A surface that mixes exposed hydrophobic side chains with polar loops poses a double problem: a binder must cover the greasy parts while replacing the hydrogen bonds to water that it strips from the rest. Here that surface belonged to phospholipase A2 from Desmophyllum pertusum, and the binder was an antibody Fv. All structures and binding outcomes were computed, and none was measured.

Target sequence, possibly one domain of the protein: MFLTRSTKRGLTEFGIMVLCTTKRNPFDYNLYGCYCGFGGKGEPVDEIDRCCEIHDGCYHQVHASESPVCPSSSSVYLKPYFIEGCNGCASKNDACQLAICECDSAAAKCFAKHEYNENFRNYPQSKCE

Starting Fv: VH: QVQLVQSGAEVKKPGSSVKVSCKASGGTLSNDEISWVRQAPGQGLEWMGSIIPIFDIINYAQKFQGRVTITADESTSTAYMELSSLRSEDTAVYYCARGVFFILFHWGQGTLVTVSS VL: DIQMTQSPSSVSASVGDRVTITCRASQGIRNAVNWYQQKPGKAPKLLIYAADDLYSGVPSRFSGSGSGTDFTLTISSLQPEDFATYYCQQSGNGATFGQGTKVEIK

The predicted pose of the binder on its target:
């Protein structure tokens, strides 16, 4: 699978959703498996990792698709948005913020449905082919 | 645009402690990730740790574990770094920086701390 | 901790030269590398994040590349304002800076 790496999001809002939804430190998902955190390639090692692969694709659609919701010149990776509740998206978000927020919301919910596996924390990236 | 304004330069004796402040003007720290980075004279950058105030999630670099304490006061939009048991090699400029996933995109002006006997 | 080994320690170059700085991580970190520029007496400034993403307002003569363990910052045509010290920094697990590369006037 070929992935673009230009569509990463800021931790603060996503981190809030992940912590609230999973009760787990959101940094535990950095360098988890082959897709969780920055970048990624290869076959997802489990369902948590698949959540991250889907999340990466969601960001790609928002930013790098043929008709992107987010302007290419904005710092979308560092743009804050407004959360509602644990993992919802507030109505005062603009179209770009809402699209990013919905990607993050889906990932947080996806994480909560699956068991975190400590064996995939800080996973050797050479195994991701 | 939020600015990070740090407390002024300090001169300290070995064995004492220093507490440097970093205030976000024109905004809040609630969703921010704040890192502390130091630079000894003529040397490179050295990450000390970070805090996400809303979560009270704190990460310390292993080198500073046990000597550094990072805190935040959300009501005043201020983060703090306290370094204890100071030595002469702790003489450095101490920066705070706002980040996302440790991408440090906005830096304070720096605070010179001089440790001399 | 993840160690970042940066090279060279200094580069002597002229305006218009192509400058390449490399950084190696002690373990695979995908694209979790950021590059900073620092001028004397000033705080560092972010140039590139996630290995090759140009930060807002940074001139296009700056580019980054690499993934896994080996990363490169390139200045395609050096300008007078580019004489500075450059740092790589990993952001995969905590933060760790390389030792820095000073770009000097030849």
């Amino acid at each position: 699978m070929f992935l673009t790496r230009s569509t990463k999001r800021g931790l603060t809002e996503f981190g809030i959703m992940v912590l609230c939804t999973t009760k787990r430190n959101p940094f535990d998902y950095n360098l988890y498996g082959c897709y969780c955190g920055f970048g990624g390639k290869g076959e997802p090692v489990d369902e948590i990792d698949r959540c991250c692969e889907i999340h990466d694709g969601c960001y790609h659609q928002v930013h790098a698709s043929e008709s992107p919701v987010c302007p290419s010149s904005s710092s979308v990776y560092l743009k804050p948005y407004f959360i509602e509740g644990c993992n919802g998206c507030a109505s005062k978000n603009d179209a770009c913020q809402l699209a990013i927020c919905e990607c993050d919301s889906a990932a947080a919910k996806c994480f909560a449905k699956h068991e975190y596996n400590e064996n995939f924390r800080n996973y050797p990236q050479s195994k991701c082919e | 645009q939020v600015q990070l304004v740090q407390s002024g330069a300090e001169v300290k004796k070995p064995g004492s402690s220093v507490k440097v402040s970093c205030k976000a003007s024109g905004g809040t720290l609630s969703n921010d990730e704040i890192s502390w980075v130091r630079q000894a004279p003529g040397q490179g950058l050295e990450w000390m740790g970070s805090i996400i105030p809303i979560f009270d999630i704190i990460n310390y670099a292993q080198k500073f574990q046990g000597r550094v304490t990072i805190t935040a006061d959300e009501s005043t939009s201020t983060a703090y770094m306290e370094l204890s048991s100071l030595r002469s090699e702790d003489t450095a400029v101490y920066y705070c920086a706002r980040g996302v996933f440790f991408i440090l995109f906005h830096w304070g002006q720096g605070t010179l701390v001089t440790v001399s006997s | 901790d993840i160690q970042m080994t940066q090279s060279p320690s200094s580069v002597s170059a002229s305006v218009g030269d192509r400058v390449t700085i490399t950084c190696r991580a002690s373990q695979g970190i995908r694209n979790a590398v950021n590059w900073y520029q620092q001028k004397p007496g000033k705080a560092p400034k972010l140039l590139i994040y996630a290995a090759d993403d140009l930060y807002s307002g940074v001139p296009s003569r700056f580019s980054g590349s690499g993934s896994g363990t080996d990363f490169t910052l390139t200045i395609s045509s050096l300008q007078p304002e580019d004489f500075a010290t450059y740092y790589c920094q990993q952001s995969g697990n905590g933060a760790t800076f390389g030792q820095g590369t000073k770009v000097e006037i030849k």

Numbering runs sequentially along each chain. The prefixes H: and L: mark the heavy and light chains, and unprefixed residues belong to the target.

Initially, the heavy chain's CDR-H2 lay against Gly15, Ile16, Leu19, Pro26 and Phe27, all in helices, while CDR-H3 reached Leu11, Phe27, Phe38 and Leu78. In CDR-L1, L:Arg30 hydrogen-bonded to Gln125 and to the backbone of the loop from Tyr32 to Phe38. Each step mutated the best design so far, the incumbent, and was judged against it.

The first step, H:F55M in CDR-H2, raised predicted affinity. The phenylalanine had rested on Gly15, Ile16 and Leu19; methionine kept these contacts and added Pro26. A flexible hydrophobic chain probably followed this helical surface better than a rigid ring. The mutation was carried forward.

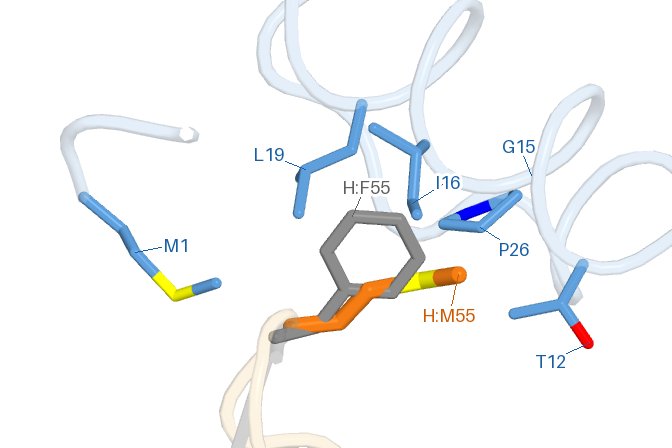
H:F55M near Gly15, Ile16, Leu19 and Pro26, with the old side chain gray, the new one orange and target residues blue. Only one of the repeated predictions is pictured each time, with dashes for its possible hydrogen bonds; the text counts only contacts that most of the models share.

With H:F105D in CDR-H3, predicted affinity rose again, and the mutation was kept. The ring had touched Leu78, whereas the aspartate had no persistent partner on the target. The contacts did not explain the gain.

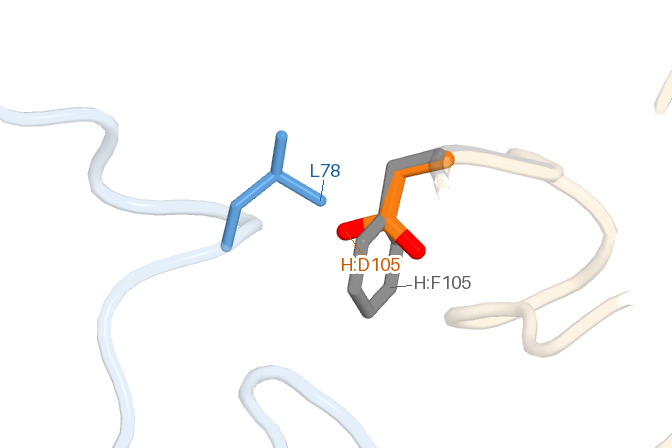
H:F105D beside Leu78.

H:I103Y, in the same loop, made predicted affinity fall sharply. Isoleucine had lain against Phe38, but with tyrosine the complex could not be modelled reliably. The longer ring and its hydroxyl may not have fitted where a compact aliphatic group had.

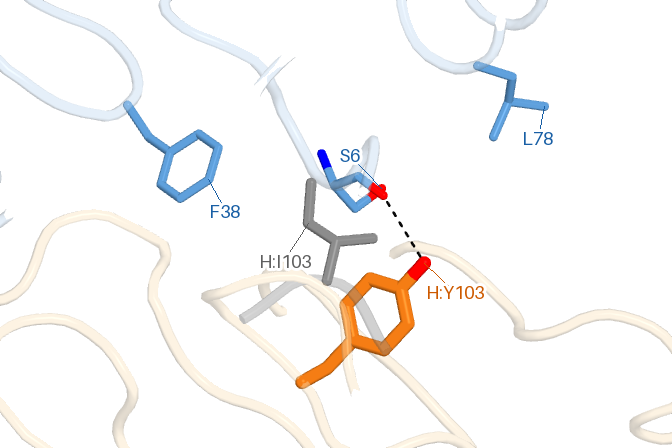
H:I103Y with Ser6, Phe38 and Leu78.

Next came the reversion H:M55F, and predicted affinity fell. Phenylalanine touched everything methionine had, plus Thr12, but H:Ile57 lost Phe27 and L:Asn93 lost a hydrogen bond to Asn122. The ring perhaps gained its own contacts at the expense of the wider fit. Methionine stayed.

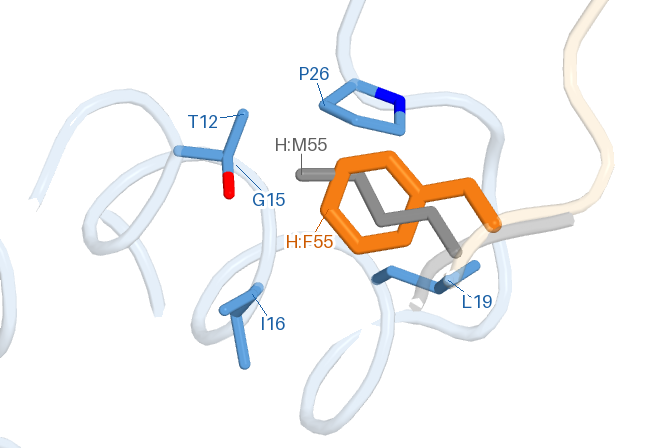
H:M55F among Thr12, Gly15, Ile16, Leu19 and Pro26.

The combination H:F101W/H:L104M/L:R30K lowered predicted affinity. In CDR-H3, tryptophan retained the phenylalanine's contacts with Phe27 and Phe38, spread to Leu11, Pro26 and Asn30, and hydrogen-bonded to the Leu11 backbone. Position H:104 made no lasting contact either way. Lysine kept only Cys36 among the arginine's hydrogen-bond partners. Elsewhere, L:Asn31 gained a backbone hydrogen bond to Phe38, while H:Val100 gained Thr12 and lost Leu78. No single mutation could be blamed.

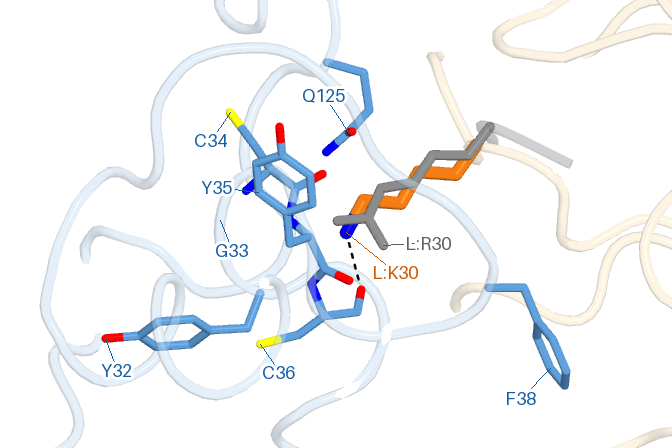
L:R30K beside the Tyr32 to Phe38 loop and Gln125.

L:R30Y alone brought a large fall in predicted affinity. Arginine had bonded to the backbone of Tyr32 through Cys36 and Phe38, and to Gln125. Tyrosine only leaned on Phe38, Gly39 and Gly40. Backbone carbonyls carry partial negative charge, so this loop probably favored a cationic hydrogen-bond donor, a role that a neutral phenol fills poorly.

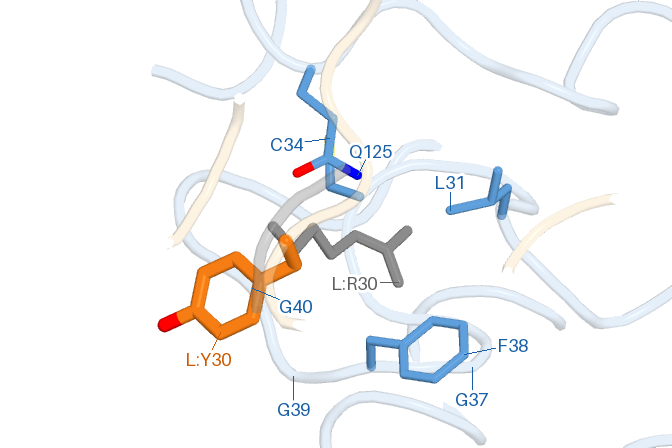
L:R30Y near Phe38, Gly39, Gly40 and Gln125.

Predicted affinity also fell with L:G28L, nearby in CDR-L1. Glycine had only grazed Gln125, while leucine settled against both Gln125 and Ser126. These polar partners offer little to a hydrophobic side chain, and the loop may also have needed glycine's backbone freedom.

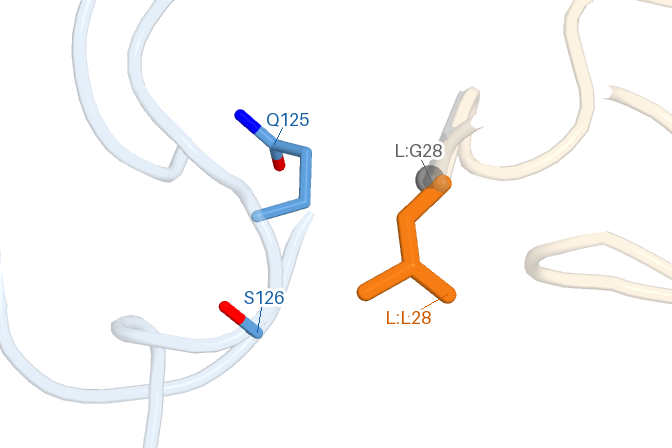
L:G28L next to Gln125 and Ser126.

After L:R30I, predicted affinity dropped steeply, and no dependable binding arrangement emerged. Isoleucine is short, branched and unable to donate side-chain hydrogen bonds, so it presumably could not replace arginine's grip on the loop backbone.

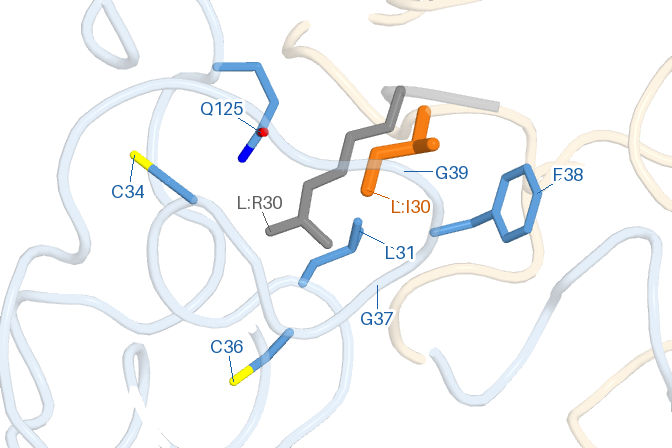
L:R30I with Leu31, Cys34, Cys36, Phe38 and Gln125.

The step H:I54E/L:R30K/L:S91N raised predicted affinity and became the incumbent. In CDR-H2, glutamate maintained the isoleucine's contact with Ile16. Lysine made fewer hydrogen bonds than arginine but held the backbone of Cys34 and Cys36. In CDR-L3, serine's backbone hydrogen bond to Asn30 gave way to glancing contacts with Asn30 and Phe38. The Fv shifted, and L:Asn31 gained a backbone hydrogen bond to Phe38. Since L:R30K had now accompanied both a fall and a rise, lysine appeared tolerable, but not necessarily better than arginine.

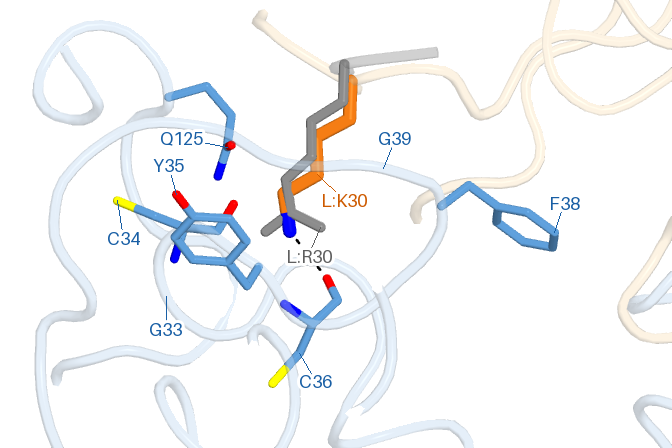
L:R30K alongside Gly33, Cys34, Tyr35, Cys36, Phe38 and Gln125.

Adding a hydroxyl through H:F101Y lowered predicted affinity. In this incumbent, phenylalanine contacted Leu11, Gly15 and Phe27. Tyrosine left Gly15, reached Phe38 and hydrogen-bonded to Asn30 as the Fv moved. As with tryptophan earlier, a larger ring with an added hydrogen bond brought no gain, suggesting that this spot suited a plain phenyl group.

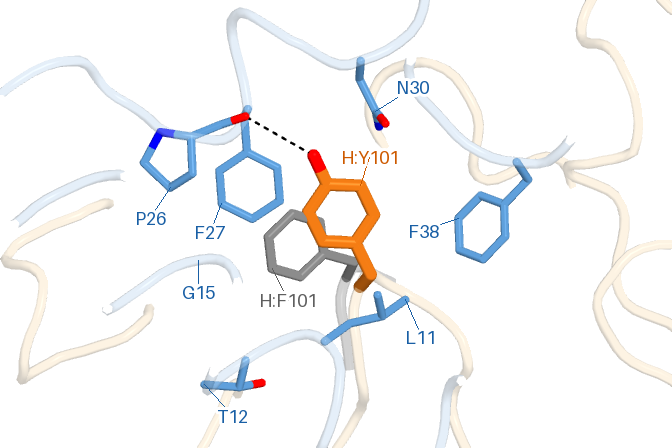
H:F101Y among Leu11, Gly15, Phe27, Asn30 and Phe38.

H:L29I in CDR-H1 left predicted affinity essentially unchanged, and the incumbent stood. Neither isomer made sustained contact with the target, although the binding position shifted and H:Asn31 came to touch Lys8.

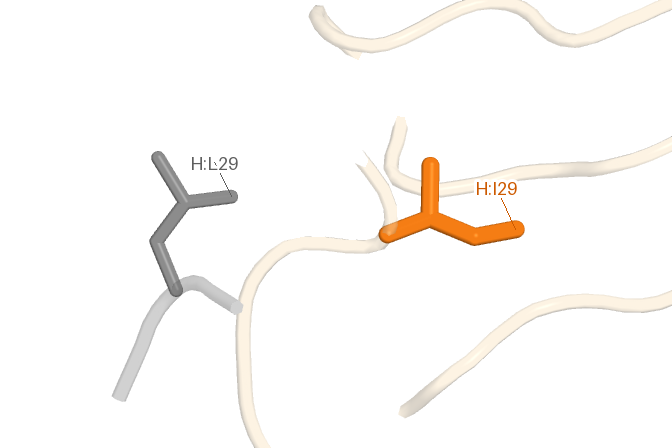
H:L29I, with the old binder overlaid on the new pose and no target residue close enough to draw.

Under H:I52R/H:V100I/L:D53E, predicted affinity fell a long way, with no trustworthy model of the complex. H:Ile52 had covered Phe27, H:Val100 had met Arg9, Leu11 and Leu78, and L:Asp53 had brushed Tyr77. A long cation on the hydrophobic patch or crowding in CDR-H3 could have been responsible, but the mutations were not separated.

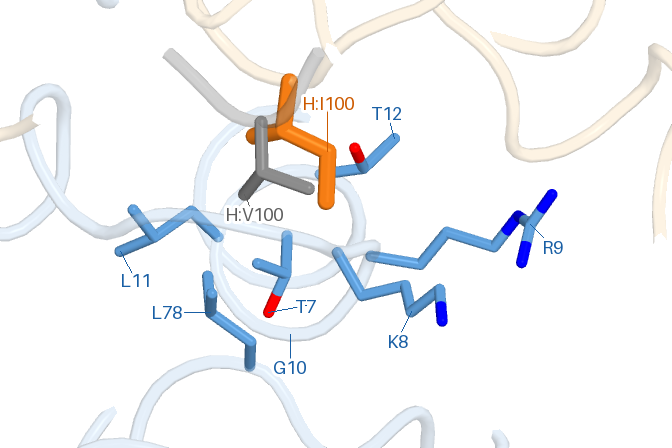
H:V100I near Arg9, Leu11, Thr12 and Leu78.

For H:T28G/H:R98S/L:A32G/L:Y55R, predicted affinity fell. Neither heavy-chain position engaged the target steadily, before or after. Removing the methyl of L:Ala32 weakened its contact with Phe38, and arginine gave up the contact between L:Tyr55 and Leu78, which H:Val100 also lost. The lost hydrophobic cover may have outweighed gains that included a salt bridge from H:Glu54 to Arg5.

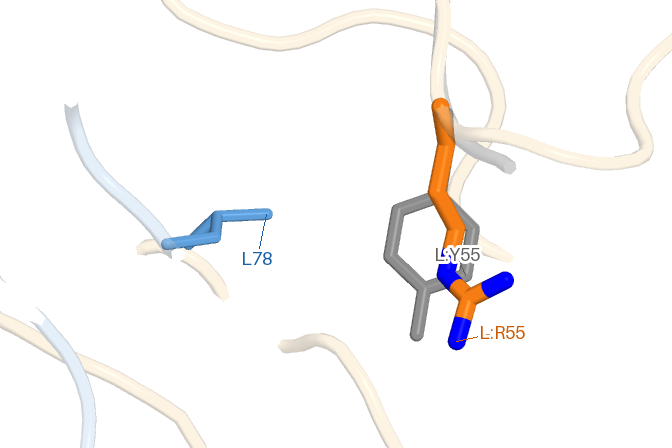
L:Y55R beside Leu78.

H:R98G/L:G28R/L:Y55R sent predicted affinity far down, and the Fv could not be placed with confidence. The mutations removed the tyrosine covering Leu78, a glycine skimming Leu31 and Gln125, and an arginine at the base of CDR-H3 with no steady partner. Both light-chain positions had been mutated in earlier falls, though their shares here remained unknown.

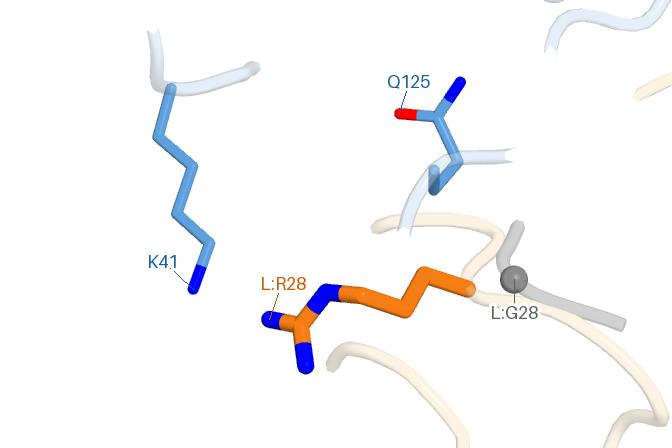
L:G28R near Lys41 and Gln125.

With H:N31D/H:I52T/H:V100A/L:N31K, predicted affinity rose, and all four mutations were kept. In CDR-H1, an asparagine that had just reached Arg9 became an aspartate forming a salt bridge with Arg5. Threonine loosened the contact with Phe27, and alanine kept Arg9 but released Leu11 and Leu78. L:Lys31 preserved the asparagine's contact and backbone hydrogen bond with Phe38. Charge pairing plausibly helped, but the Fv also shifted, and no mutation was tested alone.

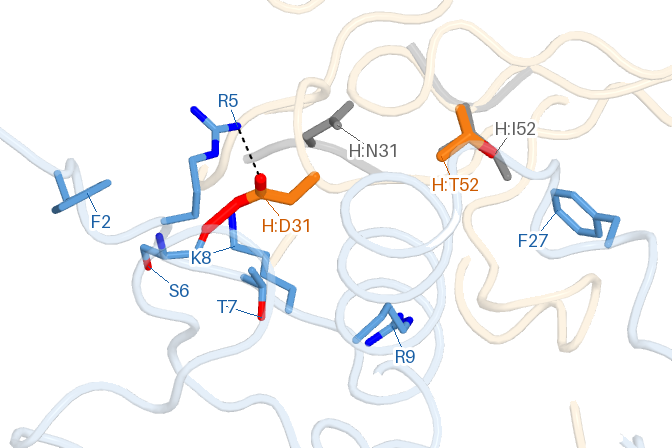
H:N31D/H:I52T with Arg5, Lys8, Arg9 and Phe27.

This was the best design overall, with a confidently modelled interface and predicted affinity far above the start. It carried H:N31D/H:I52T/H:I54E/H:F55M/H:V100A/H:F105D and L:R30K/L:N31K/L:S91N.

Final Fv: VH: QVQLVQSGAEVKKPGSSVKVSCKASGGTLSDDEISWVRQAPGQGLEWMGSITPEMDIINYAQKFQGRVTITADESTSTAYMELSSLRSEDTAVYYCARGAFFILDHWGQGTLVTVSS VL: DIQMTQSPSSVSASVGDRVTITCRASQGIKKAVNWYQQKPGKAPKLLIYAADDLYSGVPSRFSGSGSGTDFTLTISSLQPEDFATYYCQQNGNGATFGQGTKVEIK

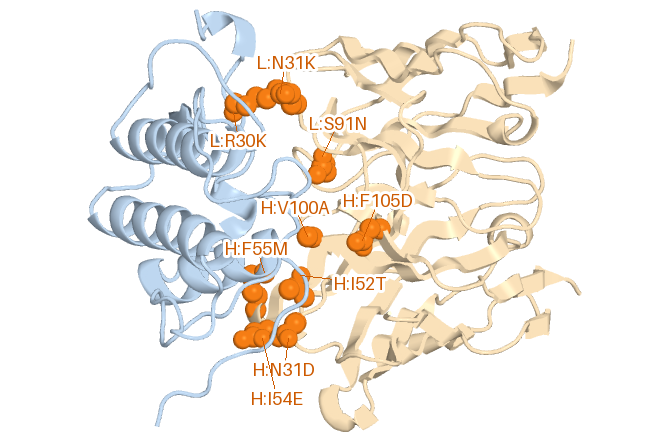
The final complex, with the target pale blue, the binder pale orange and side chains that differ from the start as orange spheres.

The predictions favored a long, cationic donor at L:30, arginine or lysine, directed at the loop backbone around Cys36. On the helical patch they favored methionine at H:55 and phenylalanine at H:101, with H:Ile57 and H:Phe102 also covering Phe27. Phe38 and Leu78 appeared to want hydrophobic cover, supplied by H:Ile103, L:Ala32 and L:Tyr55. Acidic residues seemed to suit the basic N-terminal stretch: in the final model, H:Asp31 and H:Glu54 paired with Arg5, and H:Asp105 with Arg9, despite the like charge of H:Arg98 nearby.

The computed results argued against tyrosine or isoleucine at L:30, tyrosine at H:101 or H:103, and a bulky replacement for L:Gly28. Less directly, they discouraged arginine at H:52 or L:55. Matching each side chain to the local shape and chemistry appeared to matter more than adding contacts.